Mutating a minibinder against a Sulfobacillus DUF4406 protein

The site on this DUF4406 domain-containing protein from Sulfobacillus posed a problem of mixed chemistry. Valines, leucines and prolines lay beside arginines and glutamates, so a binder had to cover nonpolar surface while accommodating charges of both signs. All structures and binding effects described here were computed, and none was measured.

Target sequence: MALPRLYIAGPMTGYDDFNYPAFFAAADQLRAVGYRVINPANIGVHPGWTREDYLRVSLKRLIDHGQGVALLPLWERSGGARLEAQTAVQLQLPVRPLVVWLVRAERLLSVPSAVFLPPSPQDSVNATVL

Starting binder, 82 residues: KKYNLEEFLKAMQKIGKQYDKAVGDEEKLKKVAQENREFFEAFANDKSQREVFLKLADKYGNSFEFLRLAHAIHVLLQLFLQ

Predicted starting complex, target first:
């Protein structure tokens, strides 16, 4: 059975770097243990877009492709993250903290866990754009 | 060491308090990981202990406290394994 595709939900507004490093680090960790990932940080910055434009794109990706939600710390302070989590709940998708998904991967795949591997240096270098 | 459900949660709470005092200082965080090596060795090397963690996650779900503790444990575990 394939692992679910996980949407990463967490705060972006109120951070100097839109919290992109946290999103990319989470994506690296989830991929390392075998999950496919939907990372909202990949949308990037679009001049002229409103908050609603970003939400529309993010929600469409979650609805069309998401099979669960991985929560970053402080997700509940973000209106967008709360909306995404509630949408997932209404679609009966699992919603859990990031580390819970990382530990669950070893149960679901019966393989040695890579949950303890550090994030890739390559993804840290790419955090500013994607 | 094998922690039962209550002992595991108590350890997480103790470590979480130490984490809060050390956040922002990597050297202090490394010291917290070292001072709790028994817990982190158990977590890293014993699948039954990771199952206890998952049972706690199921019990406490998305509570603010559990999310913070889980995050703290994750950060410290990564430092411990370096």
């Amino acid at each position: 059975m394939a692992l679910p595709r996980l949407y990463i939900a967490g705060p972006m507004t109120g951070y100097d770097d839109f919290n992109y490093p946290a999103f990319f680090a989470a994506a690296d960790q989830l991929r390392a243990v075998g999950y496919r990932v939907i990372n909202p940080a990949n949308i990037g910055v679009h001049p002229g877009w409103t908050r609603e434009d970003y939400l529309r794109v993010s929600l469409k990706r979650l609805i069309d492709h998401g099979q669960g939600v991985a929560l970053l710390p402080l997700w509940e302070r973000s209106g967008g993250a709360r909306l995404e989590a509630q949408t997932a709940v209404q679609l009966q998708l699992p919603v859990r903290p990031l580390v819970v998904w990382l530990v669950r991967a070893e149960r679901l795949l019966s393989v040695p866990s890579a949950v303890f591997l550090p994030p890739s240096p390559q993804d840290s270098v790419n955090a500013t754009v994607l | 060491k094998k922690y039962n459900l209550e002992e595991f949660l108590k350890a997480m709470q103790k470590i979480g308090k130490q984490y809060d005092k050390a956040v922002g200082d990597e050297e202090k965080l490394k010291k917290v990981a070292q001072e709790n090596r028994e817990f982190f060795e158990a977590f890293a090397n014993d699948k039954s202990q990771r199952e206890v963690f998952l049972k706690l996650a199921d019990k406490y779900g998305n509570s603010f406290e559990f999310l913070r503790l889980a995050h703290a444990i994750h950060v410290l575990l990564q430092l411990f394994l370096q």

The starting binder laid helix 3 along the target helix bearing V99, V100 and V103, with helix 4 reaching toward the target's P73, W75 and P97. Every mutation was made in the binder, and each variant was compared with the baseline, the best design up to that point.

Variant 1. K47L, A70Q and L81Y were combined. K47 had rested against target E106, A70 had grazed target V99, and L81 had lacked a steady partner. The set was predicted to be harmful, and no reliable pose emerged. Removing a positive charge beside glutamate or crowding the alanine's space could each have contributed.

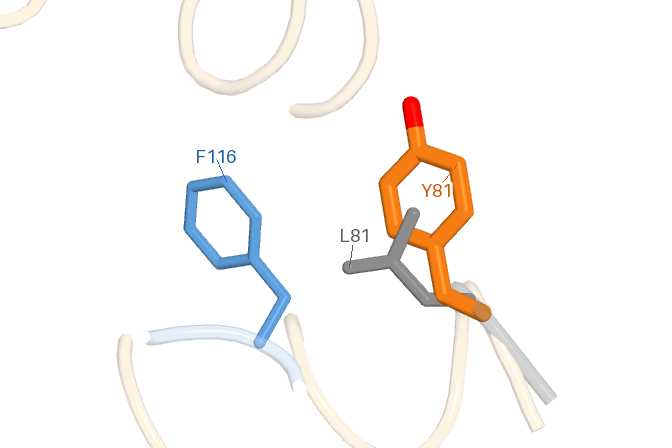
L81Y near target F116, with the variant laid onto the earlier pose; the old side chain is gray, the new one orange and target residues blue. These views use one predicted model apiece and draw its polar contacts as dashes; the text follows the consensus of the predictions, so the two can differ.

Variant 2. F43P and L54I altered residues that had both touched target V103, with L54 also reaching R104. The prediction was deleterious. The binder shifted, bringing P43 against target F116, while I54 kept the leucine's partners and added R107. Proline may have disturbed helix 2, though its effect was not isolated.

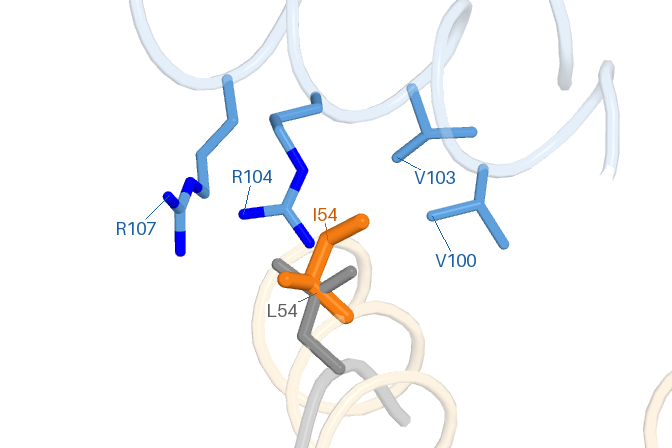
L54I beside target V100, V103, R104 and R107.

Variant 3. E51Y was paired with H74N. E51 had made no lasting contact, whereas H74 had hydrogen-bonded to target Q29 and covered L98, V99 and L102. Together they were predicted to be harmful. The complex could not be placed with confidence, perhaps because asparagine was too small to replace the ring.

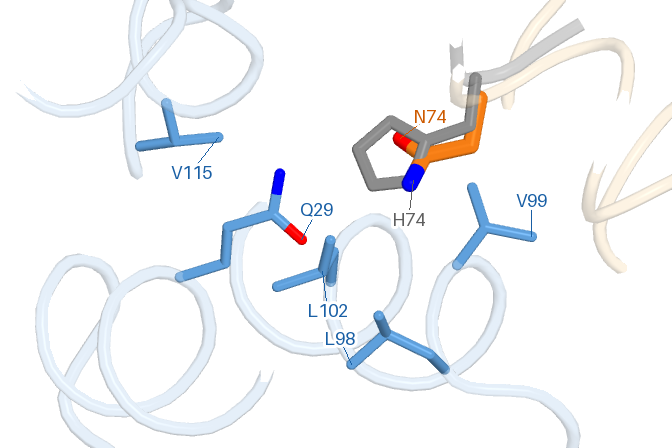
H74N among target Q29, L98, V99 and L102.

Variant 4. L77K replaced a helix 4 leucine that had no consistent target partner. It was predicted to be deleterious. The lysine found no partner either, and the pose moved. Direct contacts did not explain the loss, although a charge may have been unwelcome near nonpolar surface.

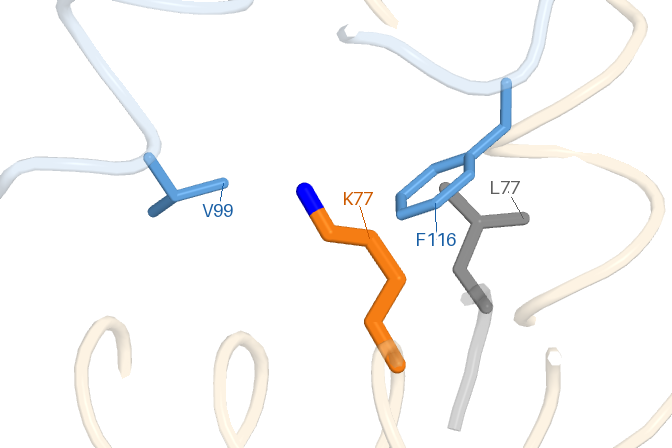
L77K near target V99 and F116.

Variant 5. L54R, D58Y and L77Y came together. L54 had lain against target V103 and R104, D58 had formed a salt bridge with R104, and L77 had lacked steady contact. This was predicted to be severely harmful, leaving no dependable pose. Removing an acid and adding a base beside target arginines plausibly turned attraction into repulsion.

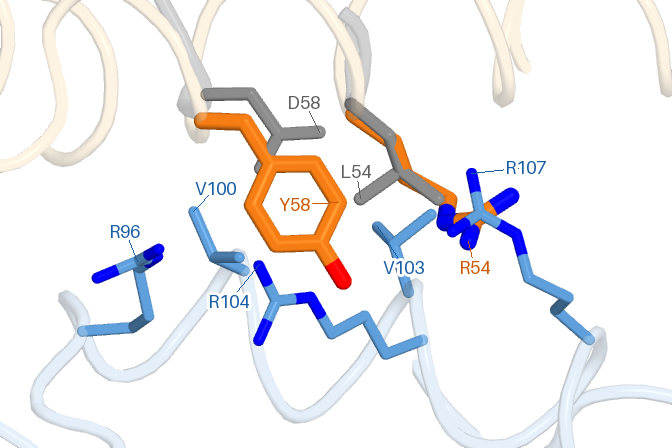
L54R and D58Y near target R96, V103, R104 and R107, with the variant laid onto the earlier pose.

Variant 6. F53E exchanged the ring that had covered target V99, V100 and V103 for a carboxylate. This single mutation was predicted to be highly deleterious. No credible complex remained. Valines cannot compensate a charge stripped of water, so this position probably needed a nonpolar side chain.

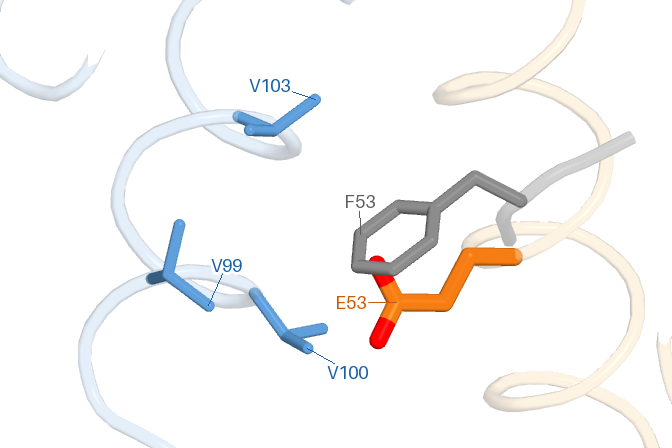
F53E facing target V99, V100 and V103.

Variant 7. L54Y and A70P changed the leucine on target V103 and R104 and the alanine at the edge of target V99. The pair was predicted to be harmful, and the pose became uncertain. Tyrosine may have been too bulky, or proline, which lacks a backbone NH, may have distorted helix 4.

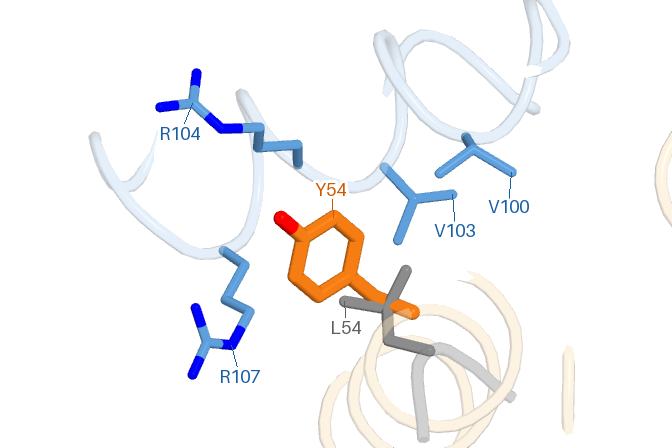
L54Y beside target V100, V103, R104 and R107.

Variant 8. R50L, A57V and H74F all increased hydrophobicity. R50 had touched target V103 and paired with E106, A57 had sat on target V100, and H74 had met target Q29, L98, V99 and L102. The predicted effect was strongly deleterious, with no trustworthy pose. Losing the salt bridge or forcing a branched residue into a tight space were possible causes.

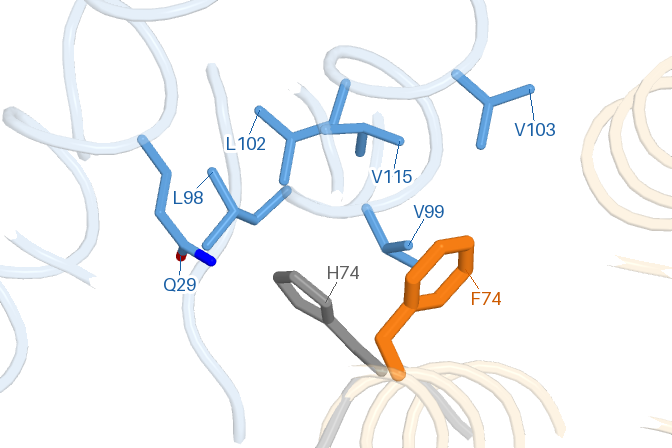
H74F near target Q29, L98, V99 and L102, with the variant laid onto the earlier pose.

Variant 9. L67H and H71N changed neighboring turns of helix 4, where L67 had contacted target W75 and P97, and H71 target P73. The pair was predicted to be beneficial and became the baseline. In a shifted pose, H67 lay on target L71 and P97, and N71 stayed on P73. Binder A70 gained target P97, while binder N62 left target L71. The helix may have seated better on the prolines, but neither mutation could be credited alone.

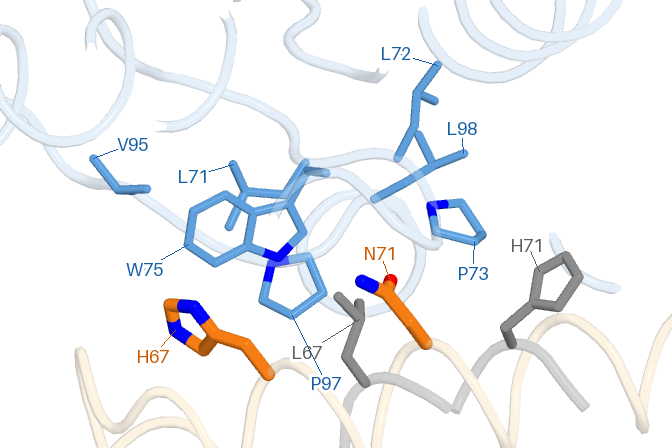
L67H and H71N near target L71, P73, W75 and P97.

Variant 10. F43A, A44I and N71D altered residues that had touched target V103, F116 and P73, respectively. They were predicted to be harmful. The binder moved: A43 lost contact, I44 met target L109, and D71 remained on P73. Binder D58 gained a salt bridge to target R96, but binder E51 lost its bridge to target R107, and binder F53 left V99. Weaker coverage of the valines may have outweighed the gains.

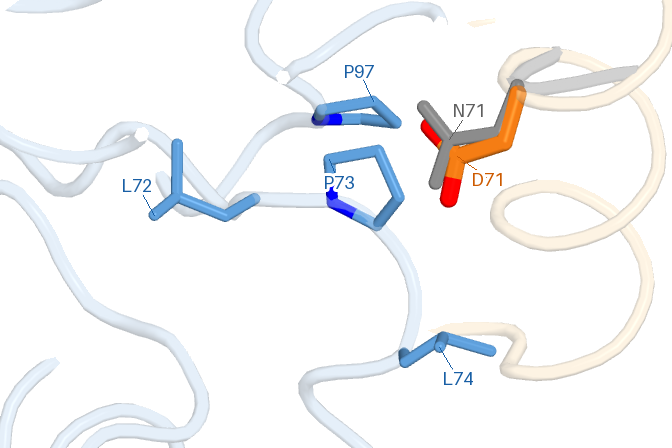
N71D near target L72, P73 and P97, with the old binder laid onto the new pose.

Variant 11. H67G, A70Y and V75I were all in helix 4. H67 had touched target L71 and P97, A70 target P97, and V75 target P73. A deleterious effect was predicted. Y70 kept P97, but G67 and I75 lost their partners. A new hydrogen bond from binder N62 to the target V95 backbone apparently did not repay the lost packing.

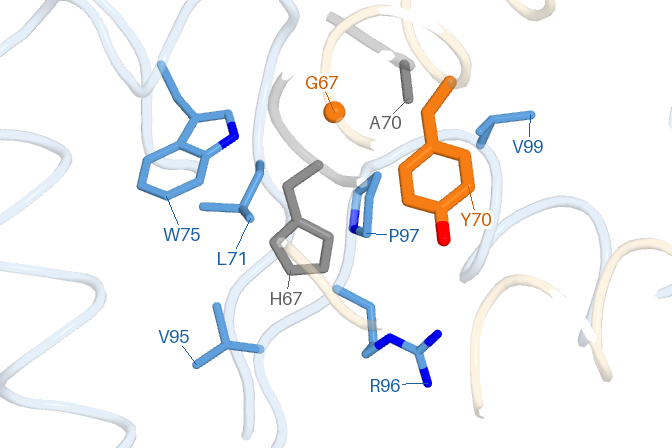
H67G and A70Y near target L71, W75, P97 and V99.

Variant 12. H74F was made alone, at a histidine that now contacted target L98 and V99. It was predicted to be neutral and was not retained. F74 added target L102 and F116, and the binder G61 backbone bonded to target R96, but binder E51 lost R107 and binder L81 lost F116. Gains and losses seemed to cancel. On this baseline, at least, phenylalanine was tolerated, casting suspicion on the other mutations of variant 8.

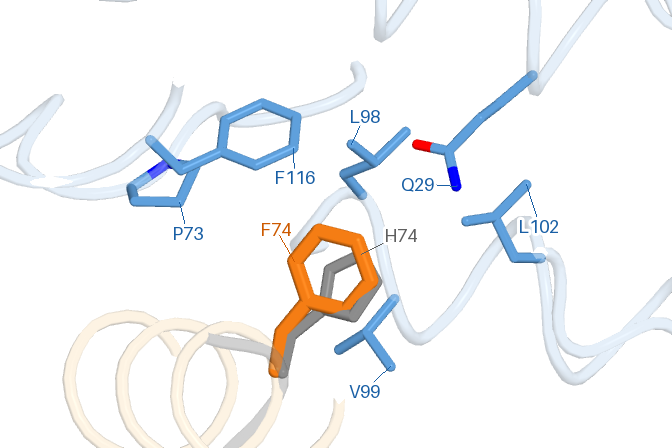
H74F among target L98, V99, L102 and F116, with the old binder laid onto the new pose.

Variant 13. L54R and L81R replaced leucines that had rested on target V103, R104 and R107 and on target F116, respectively. The prediction was harmful. The pose shifted, R81 had no stable partner, and R54 left V103 and R104 while staying close to R107. Like-charge repulsion and lost nonpolar contact were both likely costs.

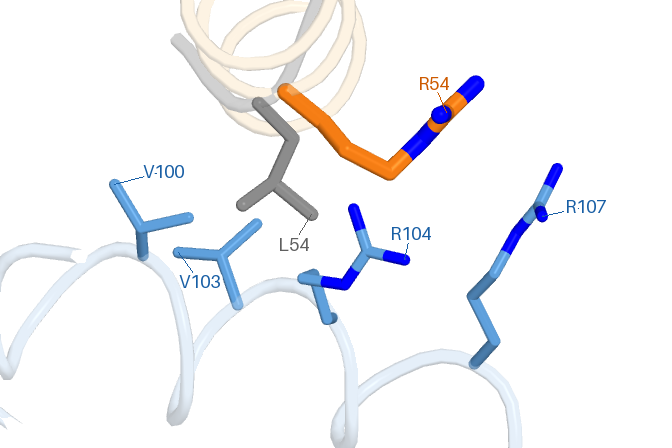
L54R beside target V100, V103, R104 and R107.

Variant 14. E26K reversed a charge in helix 2, at a residue with no persistent target contact. It was predicted to be deleterious. The lysine made none either, so the contacts offered no explanation.

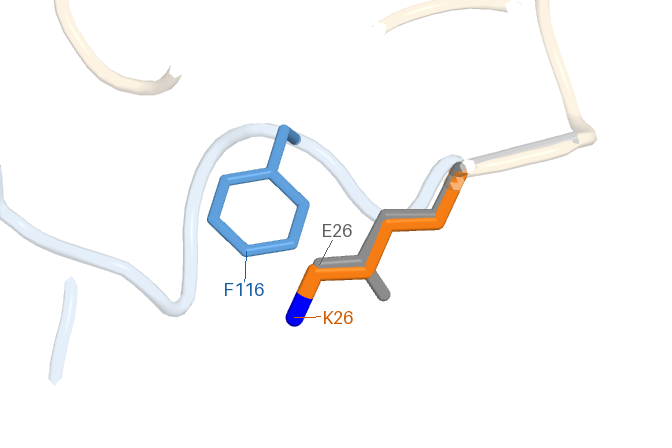
E26K with target F116, the old binder laid onto the new pose.

Variant 15. E26K, G61P and R68M were combined. E26 had lacked a partner, the loop residue G61 had brushed target R96, and R68 had only skimmed target E76. The combination was predicted to be helpful, and all three mutations entered the baseline. The P61 backbone hydrogen-bonded to R96 and M68 packed against E76, although binder L81 left target F116. K26 still had no partner and had fared worse alone, so the gain probably involved a stiffer loop, the methionine's packing, or both.

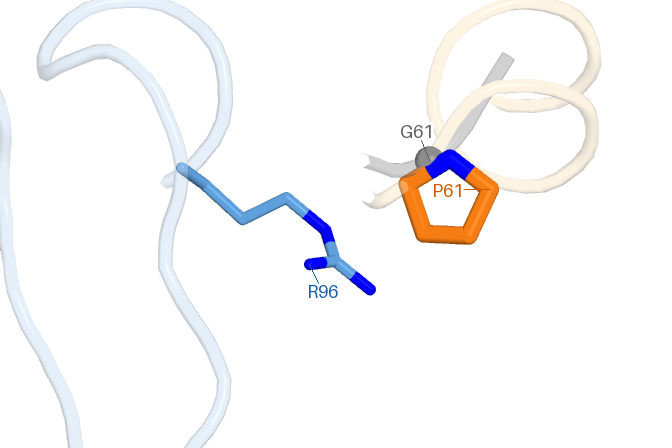
G61P beside target R96.

Variant 16. R50V, A70P and Q78K came together. R50 had paired with target E106 and touched V103 and F116, and A70 had sat on target P97. Q78 had bonded to the target F116 backbone and touched P118. The set was predicted to be very harmful, and no convincing pose was found. As in variant 8 the salt bridge was removed, and as in variant 7 proline entered helix 4; either could have mattered.

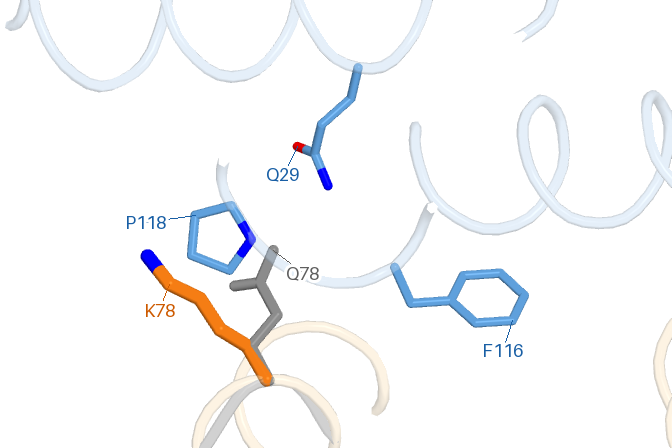
Q78K near target Q29, F116 and P118, with the variant laid onto the earlier pose.

Variant 17. F64E put an acid in place of the helix 4 ring that had lain against target W75 and E76. This mutation was predicted to be beneficial and was carried forward. E64 kept the W75 contact and formed a salt bridge with target R82. The same substitution at position 53 had faced valines; here an arginine could balance the charge, which probably explained the difference.

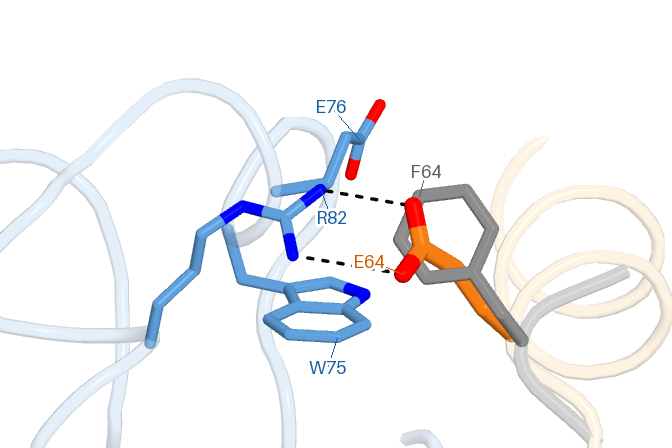
F64E near target W75, E76 and R82.

Variant 18. L54I and A57Q changed the leucine on target V103, R104 and R107 and the alanine on target V100. A harmful effect was predicted. I54 lost R104, Q57 stayed on V100, and binder F43 came away from V103. The branched isoleucine or the longer, polar glutamine may have loosened the fit along the valines.

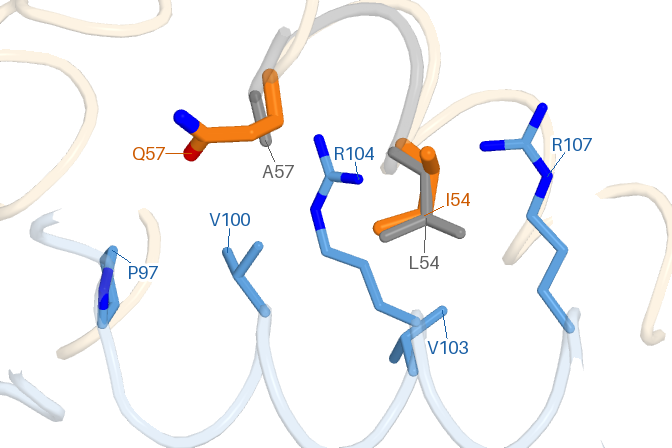
L54I and A57Q beside target V100, V103, R104 and R107.

Variant 19. E27K reversed a helix 2 charge that had no regular target partner. It was predicted to be neutral, and the baseline stood. K27 also stayed clear of the target, consistent with a position outside the interface.

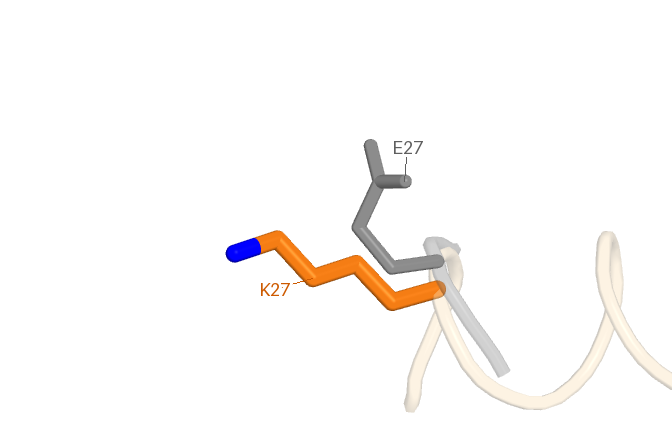
E27K, with no target residue close enough to be drawn.

The best design was variant 17, carrying E26K, G61P, F64E, L67H, R68M and H71N. Its modelled interface was confident, and it was predicted to bind far better than the start.

Final binder: KKYNLEEFLKAMQKIGKQYDKAVGDKEKLKKVAQENREFFEAFANDKSQREVFLKLADKYPNSEEFHMLANAIHVLLQLFLQ

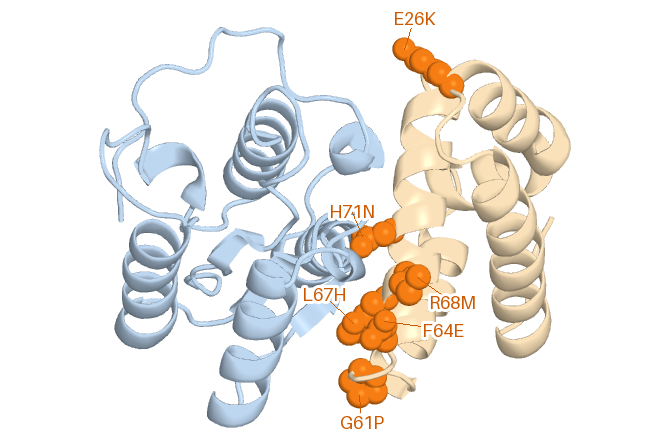
The final complex, with the target pale blue, the binder pale orange and side chains that differ from the start as orange spheres.

The predictions favored a nonpolar center on target V99, V100 and V103, supplied by binder F53 with F43, L54 and a small A57. Every variant that replaced L54 fared worse, though each carried other mutations. Around this center they favored complementary charges: binder R50 against target E106, and binder E51, D58 and E64 against target R107, R104 and R82, respectively. Of these, only E64 was tested in isolation.

In the loop and helix 4, the favored design placed the binder P61 backbone at target R96 and binder M68 on target E76. Binder H67 and A70 covered target P97, while binder N71 lay on target P73 and bonded to the target L72 backbone. Either histidine or phenylalanine served at binder position 74, over target L98 and V99, and binder L77 and L81 met target F116.

The predictions argued most clearly against a charge facing the valines at binder position 53, and also against lysine at 77. With less certainty, because the mutations came in groups, they disfavored arginine at 54, removal of R50, larger residues at 57, and proline or bulky side chains at 70.